A single serine marks this site: the one to which acyl carrier proteins attach their phosphopantetheine arm. Here it sits among helices crowded with aspartate and glutamate, on a phosphopantetheine-binding protein from Halobacteria. The binder is an antibody Fv, one heavy and one light chain. Every structure and every binding effect below is computed, not measured.

Target: MSTTTESTVDEIVAERLGLAESAFDDETRFEEDVDAESLDLVELAEAVEATVGVHVPDEDLADLETVGEFKAYVAERA

Starting binder: VH: EVQLVESGGGLVQPGGSLRLSCAASGFSVRLYAVHWVRQSPGKGLEWVARIDSLLRRPRYADSVKGRFTISADTSKNTAYLQMNSLRAEDTAIYYCSRMVRRVFDPEAYWGQGTLVTVSS VL: DIQMTQSPILLSASVGDRVTITCRASQDISNRLAWYQQRTNGSPRLLIYSASNLGSGVPSRFSGSRSGTDFTLTISSLQPEDIADYYCQQDYRGLYTFGAGTKVEIK

Folding the sequences together gives this model.
């Protein structure tokens, strides 16, 4: 069950992007909806690796458009 | 210690092409977006393009869409602007820039500019 | 398209004067507005980011404010080195637009 992992990723996303968890959902797009930049995504991936132990390489990170896609990626590899 | 250095400007005929380079030092183009901004003689600043290496969708001003292509080579820490189908109105000084990041980045950096002249 | 209407185009003032430059956005852009200074033959220099925050190394006589879609750059006491062109710039949702600019000169 990945609910705890997904909940942890939600907390990391909220913290790194400076958002309330109520301000985004799985359909939220990093670039278009919250103006994320490459540094934001790199820092997000680093925080996930430190907390959950899942490595997200740049080539995979670049293909993860939404919060939901990012959460699924991490949950599948946790 | 952050520097951006533009090169590749010159004189070109209408319909021609040029490729501009923006060599960055003191930061990584993998992590920070690079912009091109131009300034026609005696006129104001006009944003041209942005590339952010992990966000695979470069952005362009409407005035250059379909004619200009921005790219980056992270191994050389360099951004490029390929300018095709050049017109007289593209004559300008072209700056590359690392603009203010939306969170906790109170600094912006600009190169010295490179002149592009499109004339018969 | 977000348009930035900047005024005045030309501003003549005396040393020591309080100077105000305005930009109006054609739609809500939150606080996503920066102010730049450009001296003759120079590259642009950041003055204000996020509408009201002072850029690194910028003298405290510069300040920025926002009221809805109206943004203001203020120079509390104009100095000779402040002779320059000034531009506002929005970056809301990955789109970038500069105002037309304001030339500031000493009369």
């Amino acid at each position: 069950m990945s609910t705890t992992t997904e909940s942890t990723v939600d907390e990391i996303v909220a913290e790194r992007l400076g958002l309330a968890e109520s301000a985004f959902d799985d359909e939220t797009r990093f670039e278009e909806d919250v103006d994320a930049e490459s540094l934001d995504l790199v820092e997000l991936a680093e925080a996930v690796e430190a907390t959950v132990g899942v490595h997200v390489p740049d080539e995979d990170l670049a293909d993860l458009e939404t919060v939901g896609e990012f959460k699924a990626y991490v949950a599948e590899r946790a | 210690e952050v520097q951006l250095v533009e090169s590749g400007g010159g004189l070109v005929q209408p319909g021609g092409s040029l490729r501009l380079s923006c060599a960055a030092s003191g930061f990584s183009v993998r992590l920070y977006a690079v912009h091109w901004v131009r300034q026609s003689p005696g006129k104001g600043l006009e944003w041209v393009a942005r590339i952010d290496s992990l966000l695979r969708r470069p952005r362009y001003a409407d005035s250059v869409k379909g004619r200009f292509t921005i790219s980056a080579d992270t191994s050389k820490n360099t951004a490029y602007l390929q300018m095709n189908s050049l017109r007289a109105e593209d004559t300008a000084i072209y700056y590359c820039s690392r603009m203010v990041r939306r969170v906790f980045d109170p600094e912006a950096y600009w190169g010295q500019g490179t002149l592009v002249t499109v004339s018969s | 398209d977000i348009q930035m209407t900047q005024s005045p185009i030309l501003l003549s003032a005396s040393v020591g004067d309080r100077v105000t430059i305005t930009c109006r956005a054609s739609q809500d852009i939150s606080n996503r507005l920066a102010w730049y200074q450009q001296r003759t033959n120079g590259s642009p220099r950041l003055l204000i980011y996020s509408a009201s925050n002072l850029g690194s190394g910028v003298p405290s006589r510069f300040s920025g404010s926002r009221s809805g879609t109206d943004f203001t750059l203020t120079i509390s006491s104009l100095q000779p080195e402040d002779i320059a062109d000034y531009y506002c710039q929005q970056d809301y949702r990955g789109l970038y637009t500069f105002g037309a600019g304001t030339k500031v000169e000493i009369k």

Numbering runs sequentially along each chain. The serine is target S38, flanked by E37 and L39. Nearby lie the acids E31, E32, D35, D40, D58, D63 and E65, and a few nonpolar residues, chiefly L41, V42 and A62. The starting heavy chain meets them with arginines and leucines from all three CDRs. Each variant is compared with the reference, the best design so far.

**Variant 1: heavy R50K/V103E, light D91R**

Taken together, heavy R50K/V103E and light D91R appear to favor binding in the prediction, and this variant becomes the reference. Heavy R50, in CDR-H2, only comes near target E31 and E37; K50 forms a salt bridge with E31. Light D91, in CDR-L3, has no steady contact, while R91 pairs with target D35. Heavy E103, in CDR-H3, merely approaches G18. New positive-to-acid pairs probably help, but the three substitutions arrive together and their shares cannot be separated.

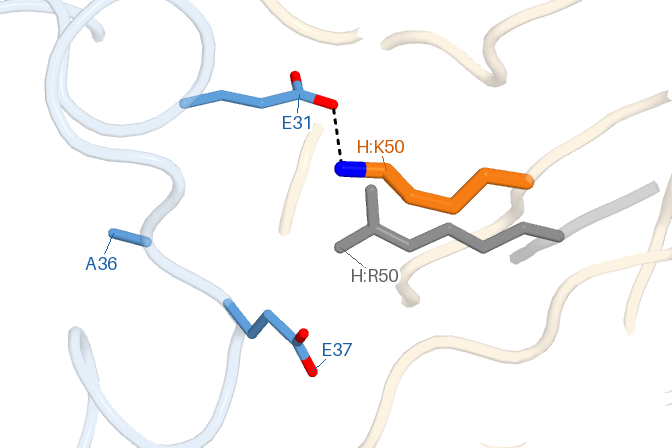
Heavy R50K, old side chain in gray and new one in orange, with target E31, A36 and E37 in blue. Here and below, any dashes link polar atoms that lie close in one sampled model; some don't hold up in repeat predictions, and the text doesn't count them.

**Variant 2: heavy R102A**

In the presence of heavy R102A, predicted binding to the target appears diminished, so the reference stays. R102, in CDR-H3, hydrogen-bonds through its side chain to the backbone of target L17 and V34, and packs against V34 and D35. A102 keeps no steady contact, and neighboring heavy R101 loses its packing on D40. The likely reason is that alanine is too small and nonpolar to replace those bonds.

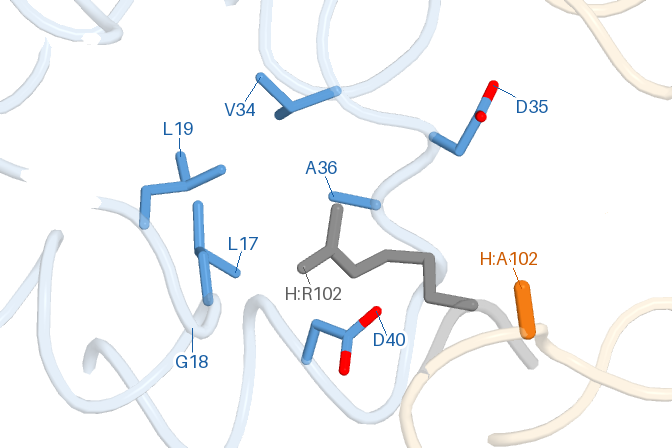
Heavy R102A, with target L17, G18, L19, V34, D35, A36 and D40.

**Variant 3: heavy D52N**

Heavy D52N renders the binder more potent at binding the target, by prediction, and becomes the reference. D52, in CDR-H2, bonds to S38 but sits close to target E37, acid against acid. N52 keeps the hydrogen bond to the S38 backbone and the packing on E37, gives up the bond to the rest of S38, and gains one to E31. Nearby, heavy R57 picks up a salt bridge with E31 as heavy R59 loses its own. Removing a negative charge from an acidic neighborhood plausibly accounts for the gain.

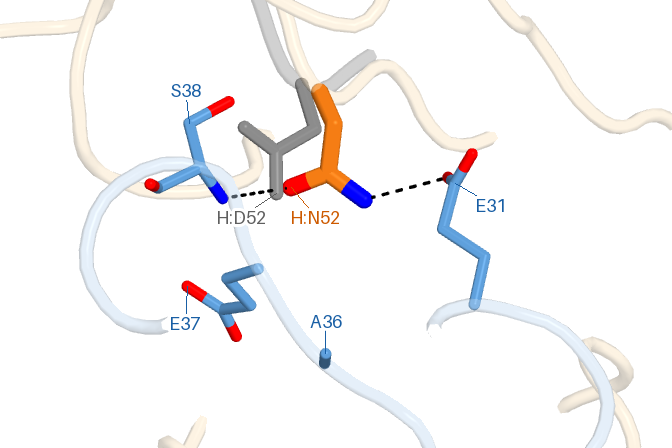
Heavy D52N, with target E31, A36, E37 and S38.

**Variant 4: heavy L31T**

Against the target, heavy L31T makes for a much worse binder in the prediction; the reference stays. L31, in CDR-H1, pairs backbone to backbone with target L39 and packs on it. T31 does both as well. The recorded losses lie elsewhere: heavy R102 and light R32 no longer pack on V34. Threonine is smaller and more polar, which may weaken the nonpolar contact, but the contacts alone do not explain so large a drop.

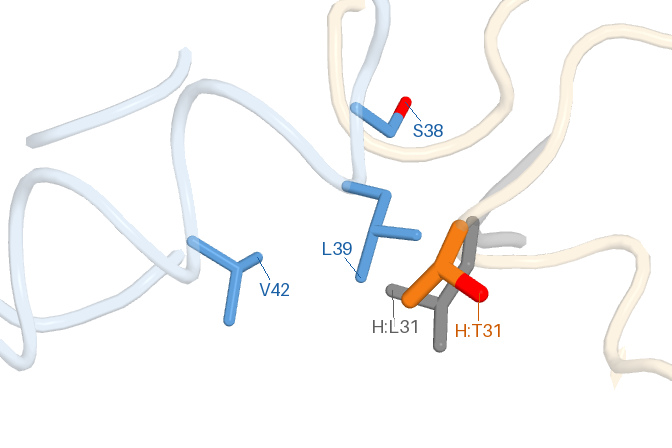
Heavy L31T, with target S38, L39 and V42.

**Variant 5: heavy R57K**

Summary: heavy R57K and predicted binding to the target. Direction: none. The reference stays. R57, in CDR-H2, has a salt bridge with target E31 and a side-chain hydrogen bond to the backbone of A62. K57 loses both and forms salt bridges with E32 and E65 instead. Since the positive charge survives and finds other acids, the exchange may simply balance out.

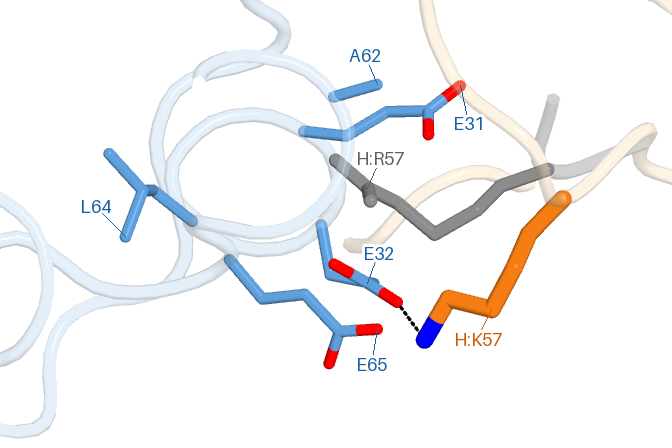
Heavy R57K, with target E31, E32, A62, L64 and E65.

**Variant 6: heavy R57L**

Entry note: the heavy R57L variant is predicted to bind the target less tightly than the reference, which stays. The same arginine contacts are at stake, with E31 and the A62 backbone. L57 replaces them with no more than a near approach to E31, although heavy L54 gains packing on S38. Leucine carries no charge, a probable handicap beside so many acids.

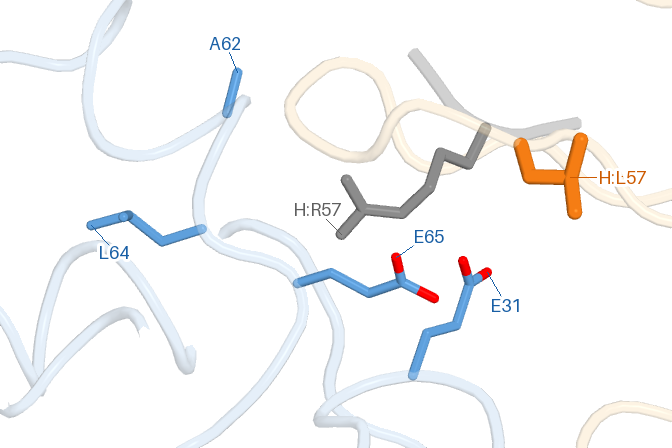
Heavy R57L, with target E31, A62, L64 and E65.

**Variant 7: heavy R30Y**

Taken on its own, heavy R30Y appears to be binding-neutral in the prediction, and the reference stays. R30, in CDR-H1, forms a salt bridge with target D58, and its backbone bonds to S38. Y30 keeps the backbone bond, then hydrogen-bonds to D58 and packs on it. Tyrosine's polar, aromatic side chain seems able to stand in for the charge here.

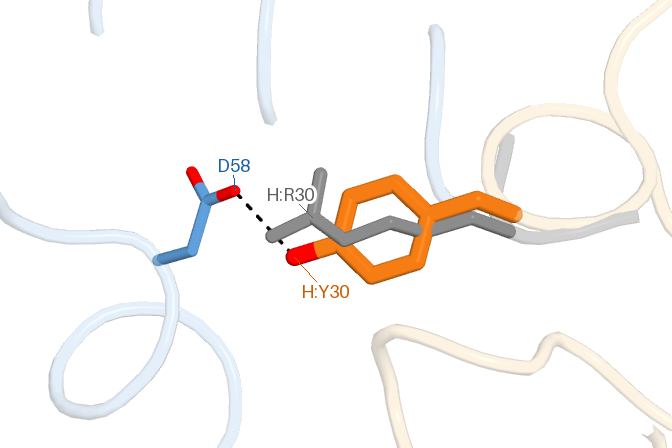
Heavy R30Y, with target D58.

**Variant 8: heavy L55P**

In the presence of heavy L55P, predicted binding to the target appears diminished; the reference stays. L55, in CDR-H2, packs on target E31 and L41, whereas P55 packs on L41 and A62. Around it, heavy N52 loses its hydrogen bond to E31, heavy R56 its salt bridge with D63, and heavy A33 its packing on E37. New backbone bonds from heavy S53 and L54 to S38 do not make up for this. Both side chains are nonpolar, so the lost polar and charged contacts are the likelier cause.

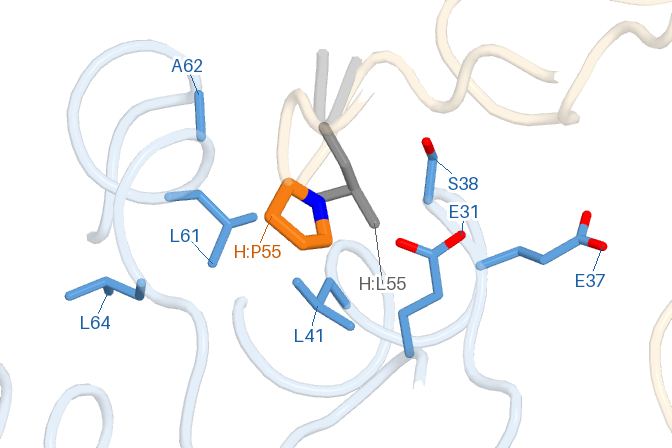
Heavy L55P, with target E31, E37, S38, L41, L61, A62 and L64.

**Variant 9: heavy P58E**

Heavy P58E renders the binder more potent at binding the target, by prediction, and becomes the reference. Neither P58 nor E58, in CDR-H2, has a steady target contact. The changes are in its neighbors: heavy K50 gains a salt bridge with target D35, the backbone of heavy L55 bonds to S38, and heavy R57 packs on E65 but loses its salt bridge with E31. Why an added acid should help on this acidic face is not clear from the contacts.

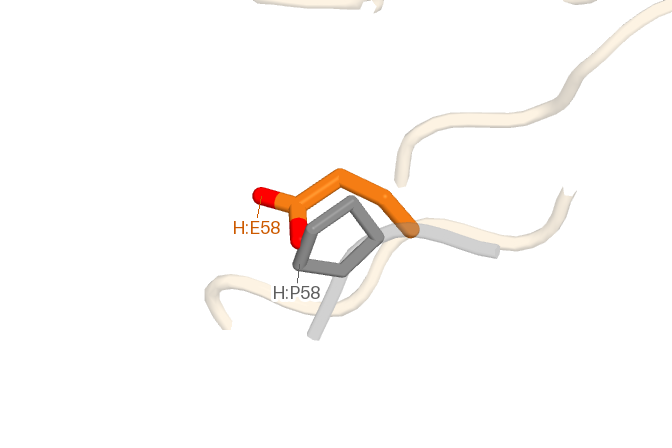
Heavy P58E, with no target residue close enough to be drawn.

**Variant 10: heavy L54D**

Against the target, heavy L54D makes for a worse binder in the prediction, and the reference stays. L54, in CDR-H2, bonds to target S38 through its backbone while its side chain packs on V42 and D58. D54 retains the backbone bond but loses the packing and places its negative charge close to D58. Repulsion between the two acids, along with the lost nonpolar contact, probably outweighs the salt bridge that heavy R59 regains with E31.

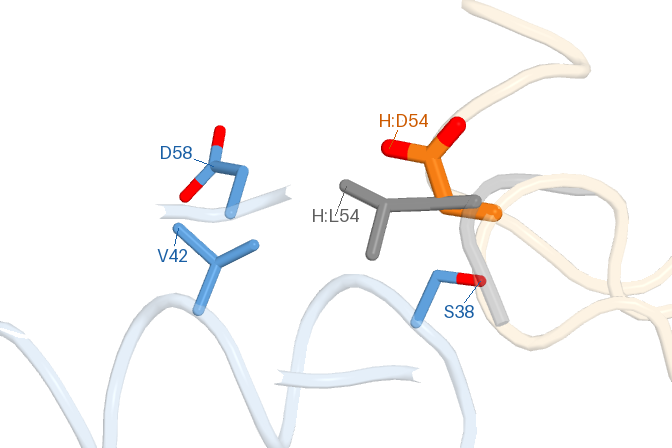
Heavy L54D, with target S38, V42 and D58.

**Variant 11: heavy R101I**

Summary: heavy R101I and predicted binding to the target. Direction: sharply downward. The reference stays. R101, in CDR-H3, forms salt bridges with target D40 and E43 and packs on E37, L39 and D40. With I101, the model finds no dependable way to place the binder on the target, so there are no new contacts to read. Isoleucine cannot pair with acids, which is the probable reason.

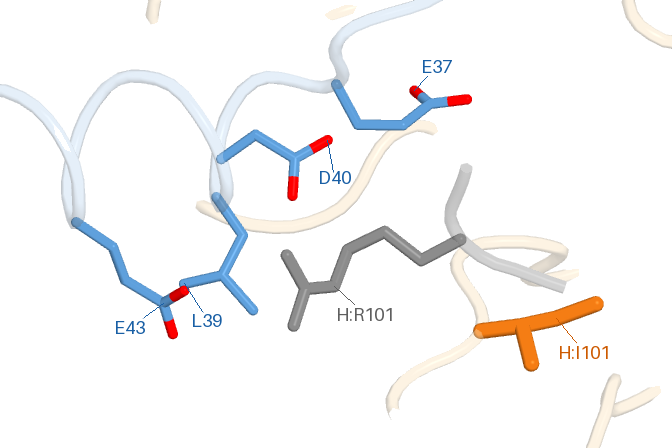
Heavy R101I, with target E37, L39, D40 and E43.

**Variant 12: heavy A33L**

Entry note: the heavy A33L variant is predicted to bind the target far less tightly than the reference, which stays. A33, in CDR-H1, packs on target E37 and bonds to it through its backbone. With L33, the predicted complex again has no trustworthy arrangement. Leucine is much larger than alanine, and there may be no room for it so close to E37.

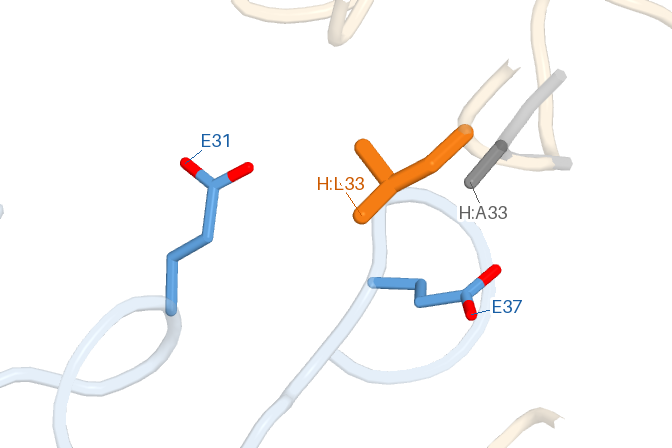
Heavy A33L, with target E31 and E37.

**Variant 13: heavy L54A**

Taken on its own, heavy L54A appears to disfavor binding strongly in the prediction; the reference stays. The backbone bond to target S38 persists, as it does with D54, but A54 no longer packs on V42 and D58. Heavy K50 also loses its salt bridge with D35. Alanine is nonpolar yet small, so lost side-chain bulk is the likely problem. Why it fares worse than aspartate remains open.

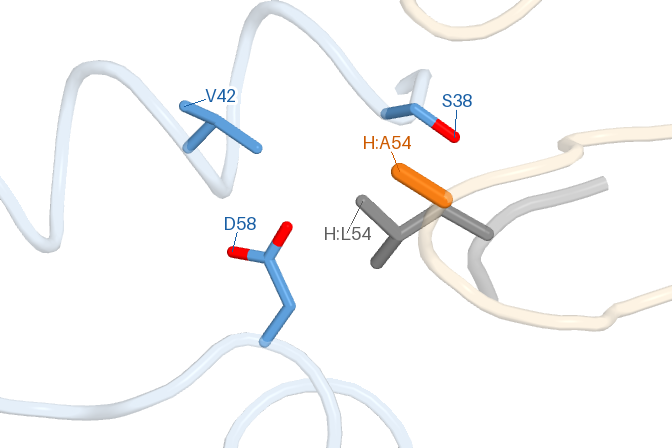
Heavy L54A, with target S38, V42 and D58.

**Variant 14: heavy R57K**

In the presence of heavy R57K, now tried alongside E58, predicted binding to the target appears enhanced, and the variant becomes the reference. R57 packs on target E31 and E65 and bonds to the A62 backbone. K57 gives up that bond, keeps the packing and adds salt bridges with E32 and E65. Heavy R59 also regains its salt bridge with E31. The added charge pairs may help, but K57 made the same two beside P58 without a gain, so the surroundings seem to matter.

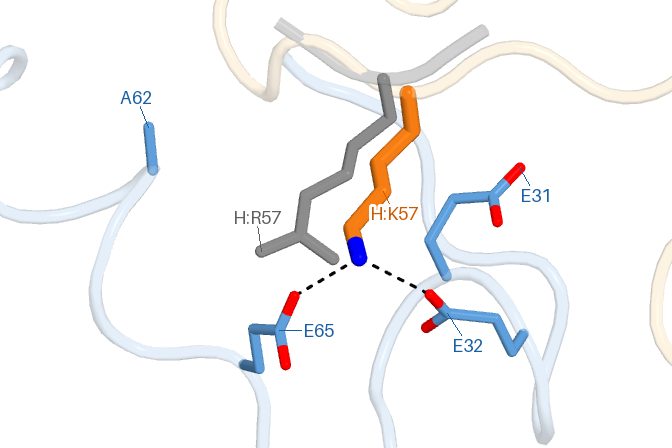
Heavy R57K, with target E31, E32, A62 and E65.

**Variant 15: light R32P**

Light R32P renders the binder neither more nor less potent at binding the target, by prediction, so the reference stays. R32, in CDR-L1, forms a salt bridge with target D35; P32 touches nothing steadily. Heavy K50 loses D35 too, and heavy R102 trades its bonds to the L17 and V34 backbones for a salt bridge with D40. The backbone of light G94 now bonds to D35. These gains may offset the lost charge.

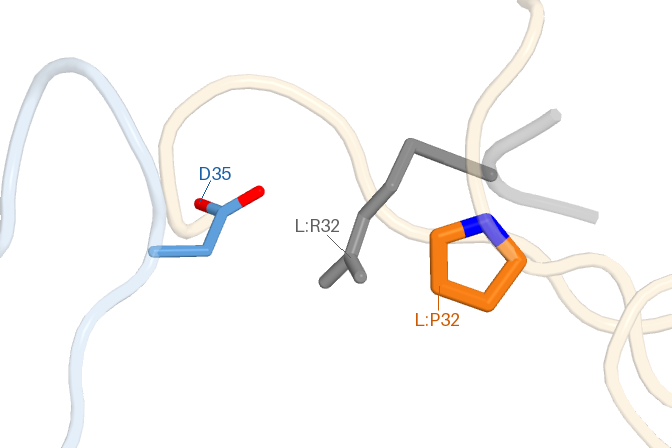
Light R32P, with target D35.

**Variant 16: heavy L55Y**

Against the target, heavy L55Y makes for a worse binder in the prediction, and the reference stays. L55 packs on target E37, S38 and L41. Y55 reaches further, packing on F30, E31, L41, A62 and L64, with side-chain hydrogen bonds to the backbone of L64 and E65. The backbone bond to S38 remains. Meanwhile heavy R102 loses packing on D40, and light R93 on D33. Tyrosine's contacts look richer, so they do not explain the decline.

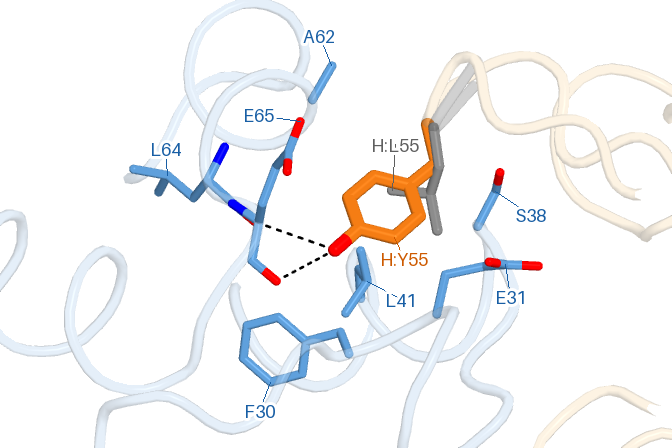
Heavy L55Y, with target F30, E31, S38, L41, A62, L64 and E65.

**The resulting design**

The best design is the reference from variant 14. It carries heavy R50K/D52N/R57K/P58E/V103E and light D91R, and is predicted to bind far better than the start.

Final binder: VH: EVQLVESGGGLVQPGGSLRLSCAASGFSVRLYAVHWVRQSPGKGLEWVAKINSLLRKERYADSVKGRFTISADTSKNTAYLQMNSLRAEDTAIYYCSRMVRREFDPEAYWGQGTLVTVSS VL: DIQMTQSPILLSASVGDRVTITCRASQDISNRLAWYQQRTNGSPRLLIYSASNLGSGVPSRFSGSRSGTDFTLTISSLQPEDIADYYCQQRYRGLYTFGAGTKVEIK

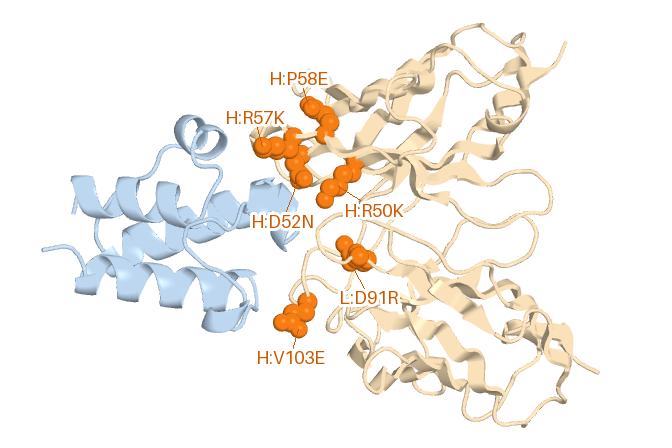
The whole final complex, target pale blue and binder pale orange, with the side chains that differ from the start as orange spheres.

**What this target wants from a binder**

The predictions favor positive charge set against the acids around S38. Heavy R101, facing D40 and E43, matters most among the charged positions tested, and R102 also earns its place. Position 57 needs a positive side chain: leucine loses ground, while lysine matches arginine or beats it, depending on the surroundings. Positions 30 and light 32 are more forgiving, since tyrosine and proline respectively cost nothing there.

Between the charges, leucine is favored at heavy 31, 54 and 55, and small alanine at 33. Threonine at 31, alanine or aspartate at 54, and proline or tyrosine at 55 all do worse, as does leucine at 33. At 52, neutral asparagine is preferred to aspartate beside E37.

Acids facing E37 or D58 are best avoided, though E58, which touches nothing, shows that an acid is not always harmful. The benefit of K50, E103 and light R91 is known only for the three together. More contacts do not guarantee a better prediction, as Y55 shows.